# Mutating a minibinder against the GRAM domain of myotubularin-related protein 9

The target is the GRAM domain of myotubularin-related protein 9 from Bos taurus.

Target sequence: AELIKTPRVDNVVLHRPFYPAVEGTLCLTGHHLILSSRQDNTEELWLLHSNIDAIDKRFVGPLGTIIIKCKDFRIIQLDIPGMEECLNIASSIEAL

Starting binder: NPRRRARDAEIMRRRDRALARARALYMELMVLYKQDPNSPEFKRVFKEHQRVLKESERLLEELDQ

Backbone model:
């Protein structure tokens, strides 16, 4: 069984190399971390939990940042509004 | 189950090759991006990199089954 405490967070900003920043909704499922933009013409990020090698967490006031290192060498950054939300997401990723 | 182990070994070899390709493409993207991120060559390599990443994740998903 998988422990997911905060399965959905709005207003998350995704940063990736070679892409413009995207604001959307972060969802955790049993198999994927998903970032969906509210705009219809924006591609979703779908990242298998098993493809995550490590994460780092950083906080500046209420803003939390998760840096995800992937097994395929990508480095992905999530800016999450709210320390509690960021910690819950990070904990869920680490548990998965 | 030796059939399961053989299947998994083949999937892992395919994923290793995809990851090696993805790493090479990423290195190429770094060079092309510094030269001209709007160039047709950058855009072509970027699309291929995305394709290879999707293949590597599909293979990882097969291992999880």
């Amino acid at each position: 069984a998988e422990l997911i405490k905060t399965p959905r967070v709005d207003n998350v900003v995704l940063h990736r190399p070679f892409y413009p920043a995207v604001e959307g909704t972060l969802c955790l499922t049993g198999h994927h971390l998903i970032l969906s933009s509210r705009q219809d013409n924006t591609e979703e990020l779908w990242l298998l939990h098993s493809n995550i090698d490590a994460i780092d967490k950083r906080f500046v006031g209420p803003l939390g940042t998760i840096i995800i290192k992937c097994k395929d060498f990508r480095i992905i950054q999530l800016d999450i509004p709210g320390m509690e939300e960021c910690l819950n997401i990070a904990s869920s990723i680490e548990a998965l | 189950n030796p059939r399961r182990r053989a299947r998994d070994a083949e999937i892992m070899r395919r994923r290793d090759r995809a990851l090696a390709r993805a790493r090479a493409l990423y290195m190429e993207l770094m060079v092309l991006y510094k030269q001209d991120p709007n160039s047709p060559e950058f855009k072509r390599v970027f699309k291929e990199h995305q394709r290879v990443l999707k293949e590597s994740e599909r293979l990882l998903e097969e291992l999880d089954q």

All structures and effects on binding here are computed predictions, presumably reasonable guesses but not measurements.

## 1. M30Y

The binder's Met30, in helix 1, rests against the target's Phe18. Put simply, M30Y is predicted to leave binding about as tight as before. Tyr30 meets the same ring, so either large side chain seems adequate. The binder's Glu57 adds a contact with target Leu47 and a hydrogen bond to the backbone of target Leu48, without evident benefit. We keep the starting design.

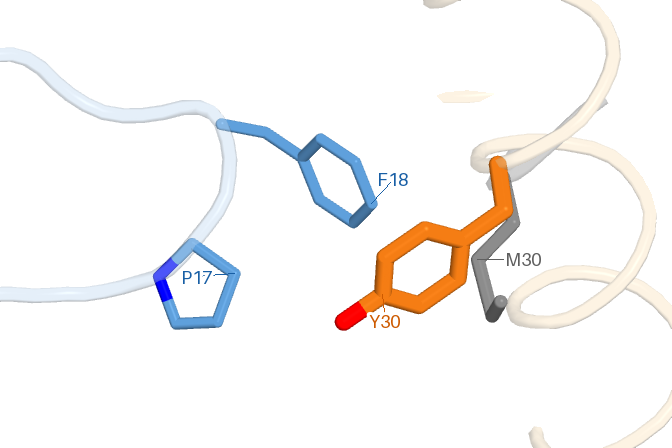
M30Y beside target Pro17 and Phe18, with the old side chain gray, the new one orange and target residues blue. Throughout, dashed lines are the polar contacts of just the one model drawn; the text follows the consensus of the predictions, so the two can differ.

## 2. R23K

Arg23, on the binder's first helix, leans on the target's Phe73. Predicted affinity after R23K is essentially unchanged. Lysine keeps that contact, probably because it offers a similar aliphatic stem. Binder Leu19 also reaches Phe73, while the losses include the salt bridge from binder Glu57 to target Arg74. The mutation is set aside.

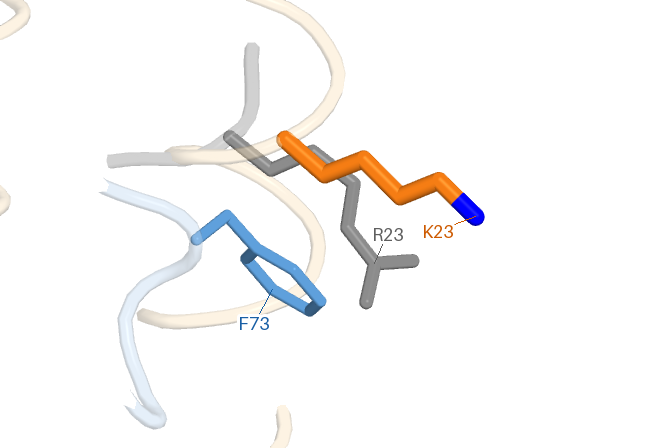
R23K next to the target's Phe73.

## 3. R15N

The binder's Arg15, in helix 1, hydrogen-bonds to target Asn51. Carrying R15N, the binder is expected to bind worse than the best design so far. It cannot be placed reliably on the target, but asparagine may simply be too short to make that bond. Arg15 stays.

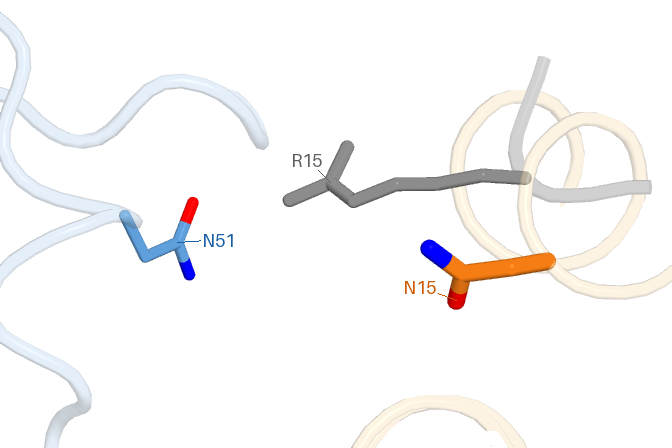
R15N with the target's Asn51.

## 4. A20V and D64E

In the binder, Ala20 of helix 1 has no consistent partner on the target, while Asp64, near the end of helix 2, hydrogen-bonds to target Ser50. This variant should bind more tightly than the best design so far, according to the prediction.

Val20 likewise finds no steady partner, Glu64 keeps the bond, and binder Glu57 gains a hydrogen bond to the backbone of target Leu48. Glutamate's extra reach might let the helix settle better, though this candidate cannot separate the two mutations. Both are carried forward.

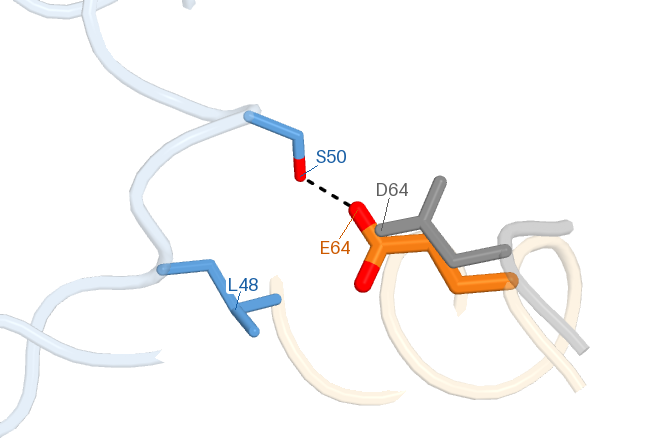
D64E near the target's Leu48 and Ser50.

## 5. R23A and L29W

Along binder helix 1, Arg23 touches target Phe73 and Leu29 touches target Phe18. Together, these mutations are predicted to make the binder stick far less tightly. No trustworthy pose emerges. Alanine may leave Phe73 uncovered, or tryptophan may crowd Phe18. Neither is kept.

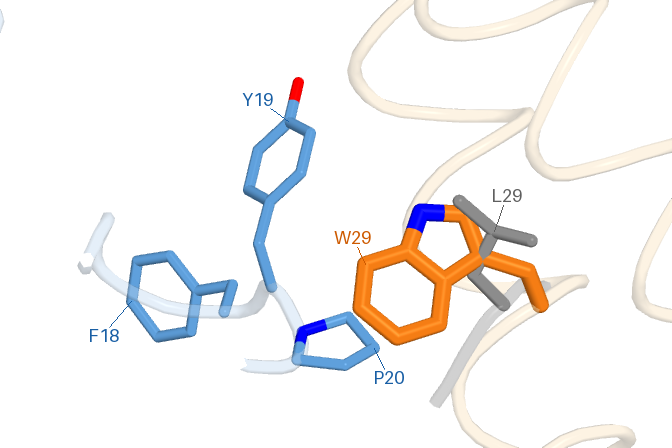
L29W with target Phe18, Tyr19 and Pro20, the old binder laid onto the new pose.

## 6. F46L

The binder's Phe46, in helix 2, lies against the target's Phe18 and Tyr19. Computed affinity improves after F46L. Leucine holds both contacts, and binder Gln50 now packs against Tyr19. A smaller hydrophobic side chain plausibly lets that ring nestle closer to the helix. Leu46 is carried forward.

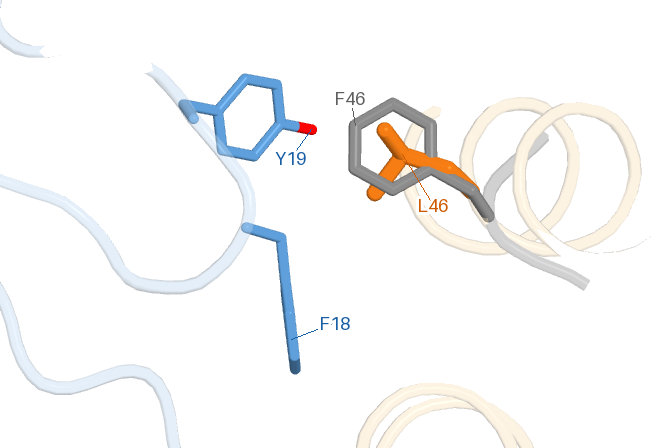
F46L beside the target's Phe18 and Tyr19.

## 7. E64D

The binder's Glu64 hydrogen-bonds to target Ser50, and this mutation restores the original aspartate. Carrying E64D, the binder is modelled to bind much like the best design so far.

The hydrogen bond survives, although binder Gln50 stops packing against target Tyr19 and binder Lys54 loses a salt bridge to target Glu43. Either acid apparently serves, which weakens the case for extra reach in candidate 4 and leaves that gain without a clear explanation. Glu64 stays.

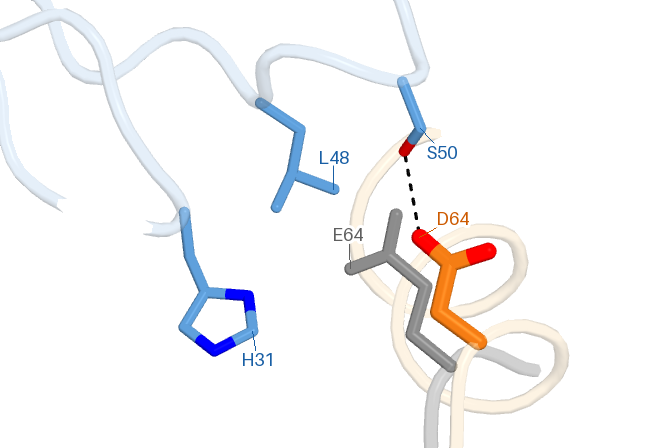
E64D with the target's His31, Leu48 and Ser50.

## 8. L29G and E61D

Binder Leu29 contacts target Phe18 from helix 1, and binder Glu61 contacts target Leu48 from helix 2. This variant is expected to bind far less tightly than the best design so far. Its placement is too uncertain to read contacts from. Glycine removes a side chain and tends to destabilize helices, while aspartate has less reach, so either could contribute. Both are dropped.

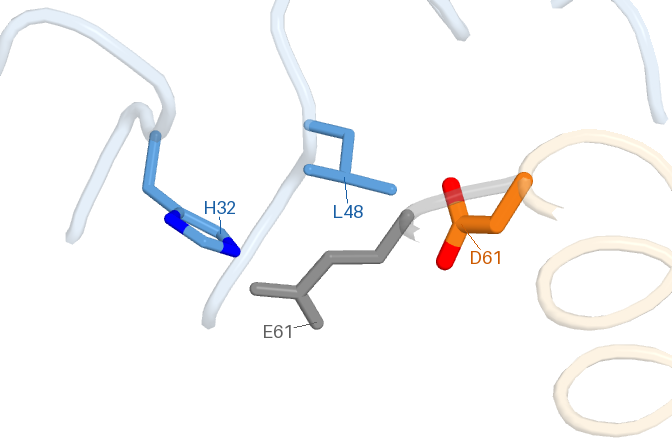
E61D near the target's His32 and Leu48.

## 9. L19Q and F42Q

The binder's Leu19, in helix 1, sits against target Asp72, and its Phe42, in helix 2, against target Phe18. In short, the pair is predicted to loosen binding greatly. There is no dependable pose, but I suspect that polar amides replace these hydrophobic surfaces poorly, at one site or both. We retain Leu19 and Phe42.

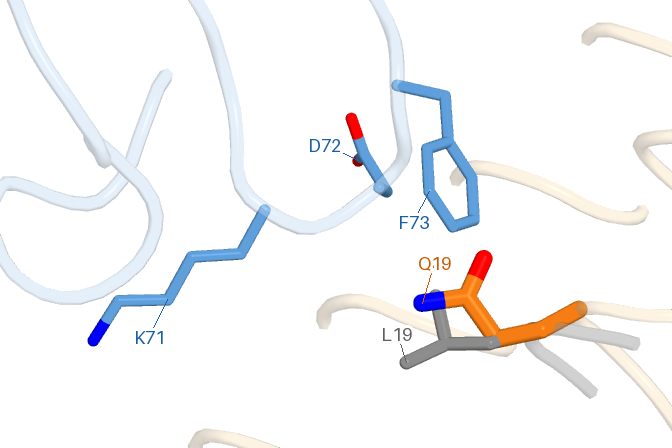
L19Q beside the target's Lys71, Asp72 and Phe73.

## 10. Y26Q

Tyr26, in binder helix 1, is another of the side chains around target Phe18. Predicted affinity after Y26Q is greatly improved.

Gln26 lies against target Phe73 and hydrogen-bonds to its backbone, and binder Leu19 reaches Phe73 too. The slimmer, flexible amide probably satisfies a backbone group that tyrosine could not. That seems to outweigh the packing lost between binder Leu46 and target Phe18, and between binder Gln50 and target Tyr19. This becomes the best design so far.

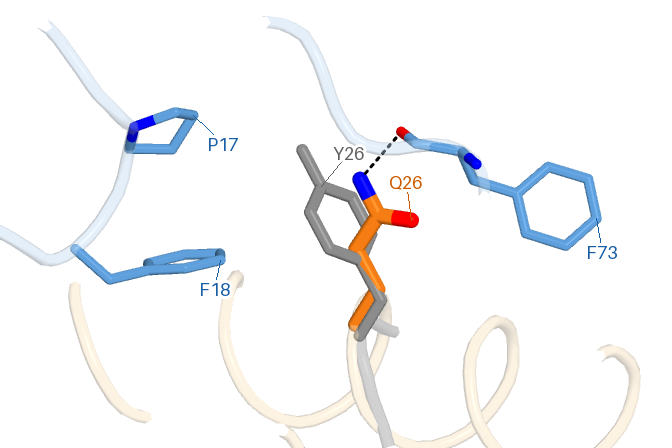
Y26Q among the target's Pro17, Phe18 and Phe73.

## 11. R23L and L46T

At this point binder Arg23 touches target Phe73, and binder Leu46 touches target Tyr19. Carrying both mutations, the binder is predicted to bind far worse than the best design so far.

Each new residue keeps its partner, yet the interface shifts. Binder Leu29 and Phe42 leave target Phe18, Leu29 moves to target Tyr19, and binder Tyr33 picks up target Tyr19 and Pro20. Binder Gln26 also loses its hydrogen bond to the target backbone. This slippage is the likely cost, though either mutation could cause it. Both are discarded.

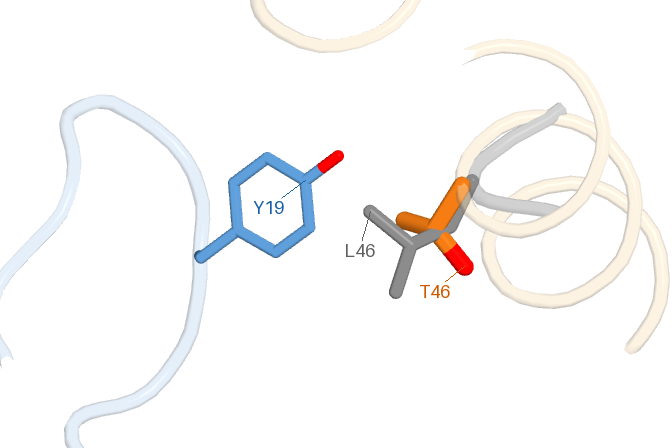
L46T with target Tyr19, the old binder superimposed on the new pose.

## 12. L29A

Here binder Leu29, which contacts target Phe18, changes alone. The L29A variant is expected to bind about as well as the best design so far. Alanine still touches Phe18, and binder Leu46 regains its contact with that ring, perhaps compensating. Leucine's bulk thus looks dispensable in this design, although that does not tell us whether glycine would be tolerated. Leu29 stays.

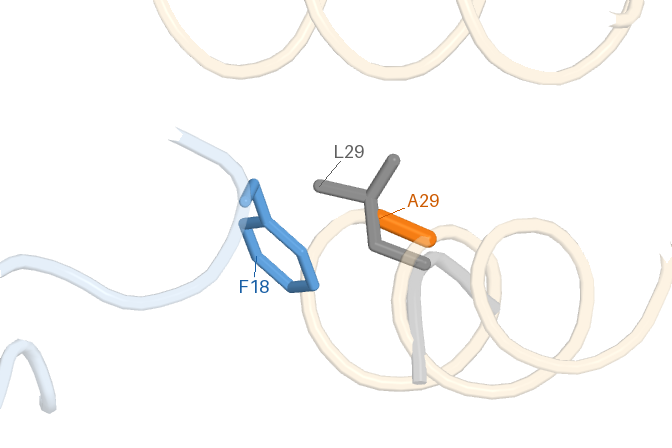
L29A next to the target's Phe18.

## 13. R23K and M30Y

Two helix 1 mutations return together, at binder Arg23, which meets target Phe73, and binder Met30, which meets target Phe18. Put simply, the pair is predicted to make the binder stick slightly more tightly.

Lys23 and Tyr30 keep the same partners, so the contacts do not explain the gain. Each was neutral alone in the starting design; small effects may add up, or the intervening mutations may matter. Both are carried forward.

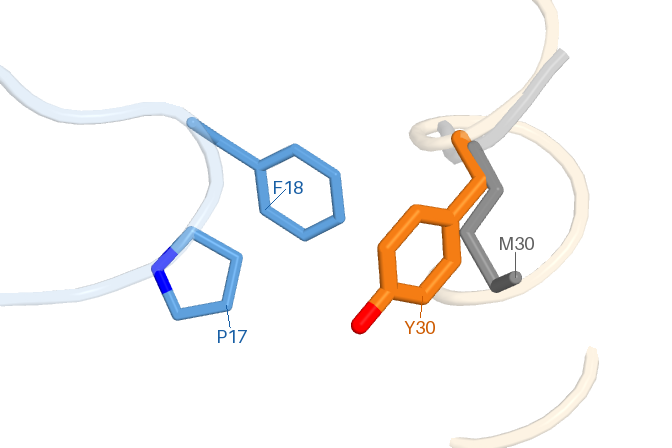
M30Y with the target's Pro17 and Phe18.

## 14. L46W

The binder's Leu46 rests on target Tyr19 from helix 2. Modelled affinity after L46W is reduced. Tryptophan still reaches Tyr19, but binder Leu19 loses target Phe73, and binder Gln26 loses a contact it had by now made with target Phe18. A large ring here may prop the surfaces apart, consistent with leucine outperforming phenylalanine. Leu46 stays.

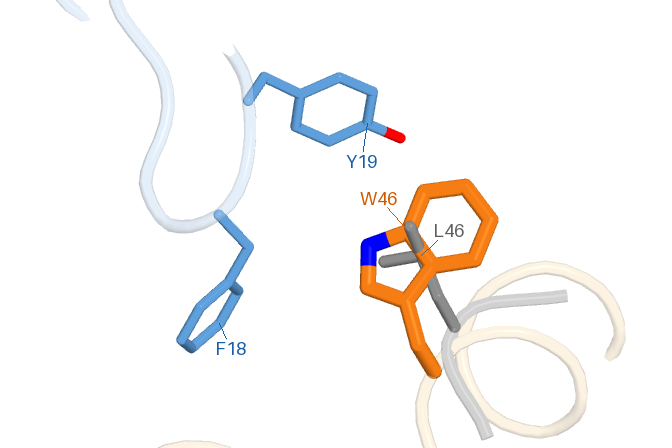
L46W beside the target's Phe18 and Tyr19.

## What this target wants from a binder

The best design overall is candidate 13, which carries A20V, R23K, Y26Q, M30Y, F46L and D64E. Its interface is modelled with confidence, and it is predicted to bind far better than the starting binder.

Final binder: NPRRRARDAEIMRRRDRALVRAKALQMELYVLYKQDPNSPEFKRVLKEHQRVLKESERLLEELEQ

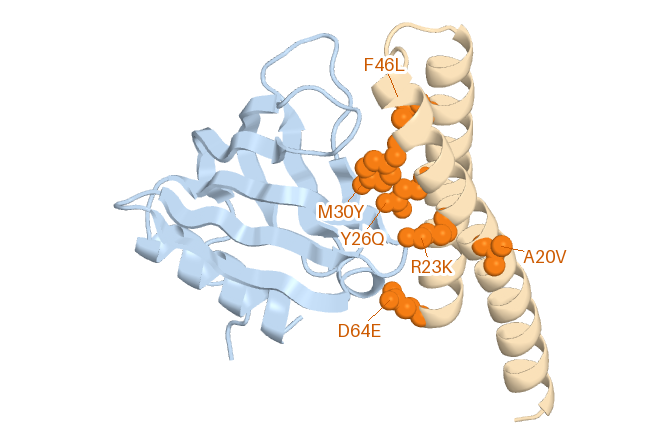
The final complex, with the target pale blue, the binder pale orange and side chains that differ from the start as orange spheres.

The predictions favor a binder that covers the target's aromatic rings. Binder Leu29, Tyr30, Tyr33 and Phe42 surround target Phe18, with alanine tolerated at 29 and methionine serviceable at 30. Target Phe73 takes binder Leu19 and a long lysine or arginine at 23. Between these patches, glutamine at binder position 26 bonds to the target backbone and gives the largest predicted gain. Against target Tyr19, position 46 does better with leucine than with phenylalanine or tryptophan.

Further along helix 2, the favored design mixes packing with polar bonds. Binder Gln50 bonds to target Tyr19, and binder Glu57 engages target Leu48, Asn51 and Arg74, flanked by binder Leu53 and Leu60, though none of these binder positions was varied. Either acid at binder position 64 suits target Ser50.

The predictions argue against asparagine in place of binder Arg15, even though that arginine makes no steady contact in the final model. They also strongly disfavor R23A with L29W, L29G with E61D, L19Q with F42Q, and R23L with L46T, without showing which member of each pair is responsible.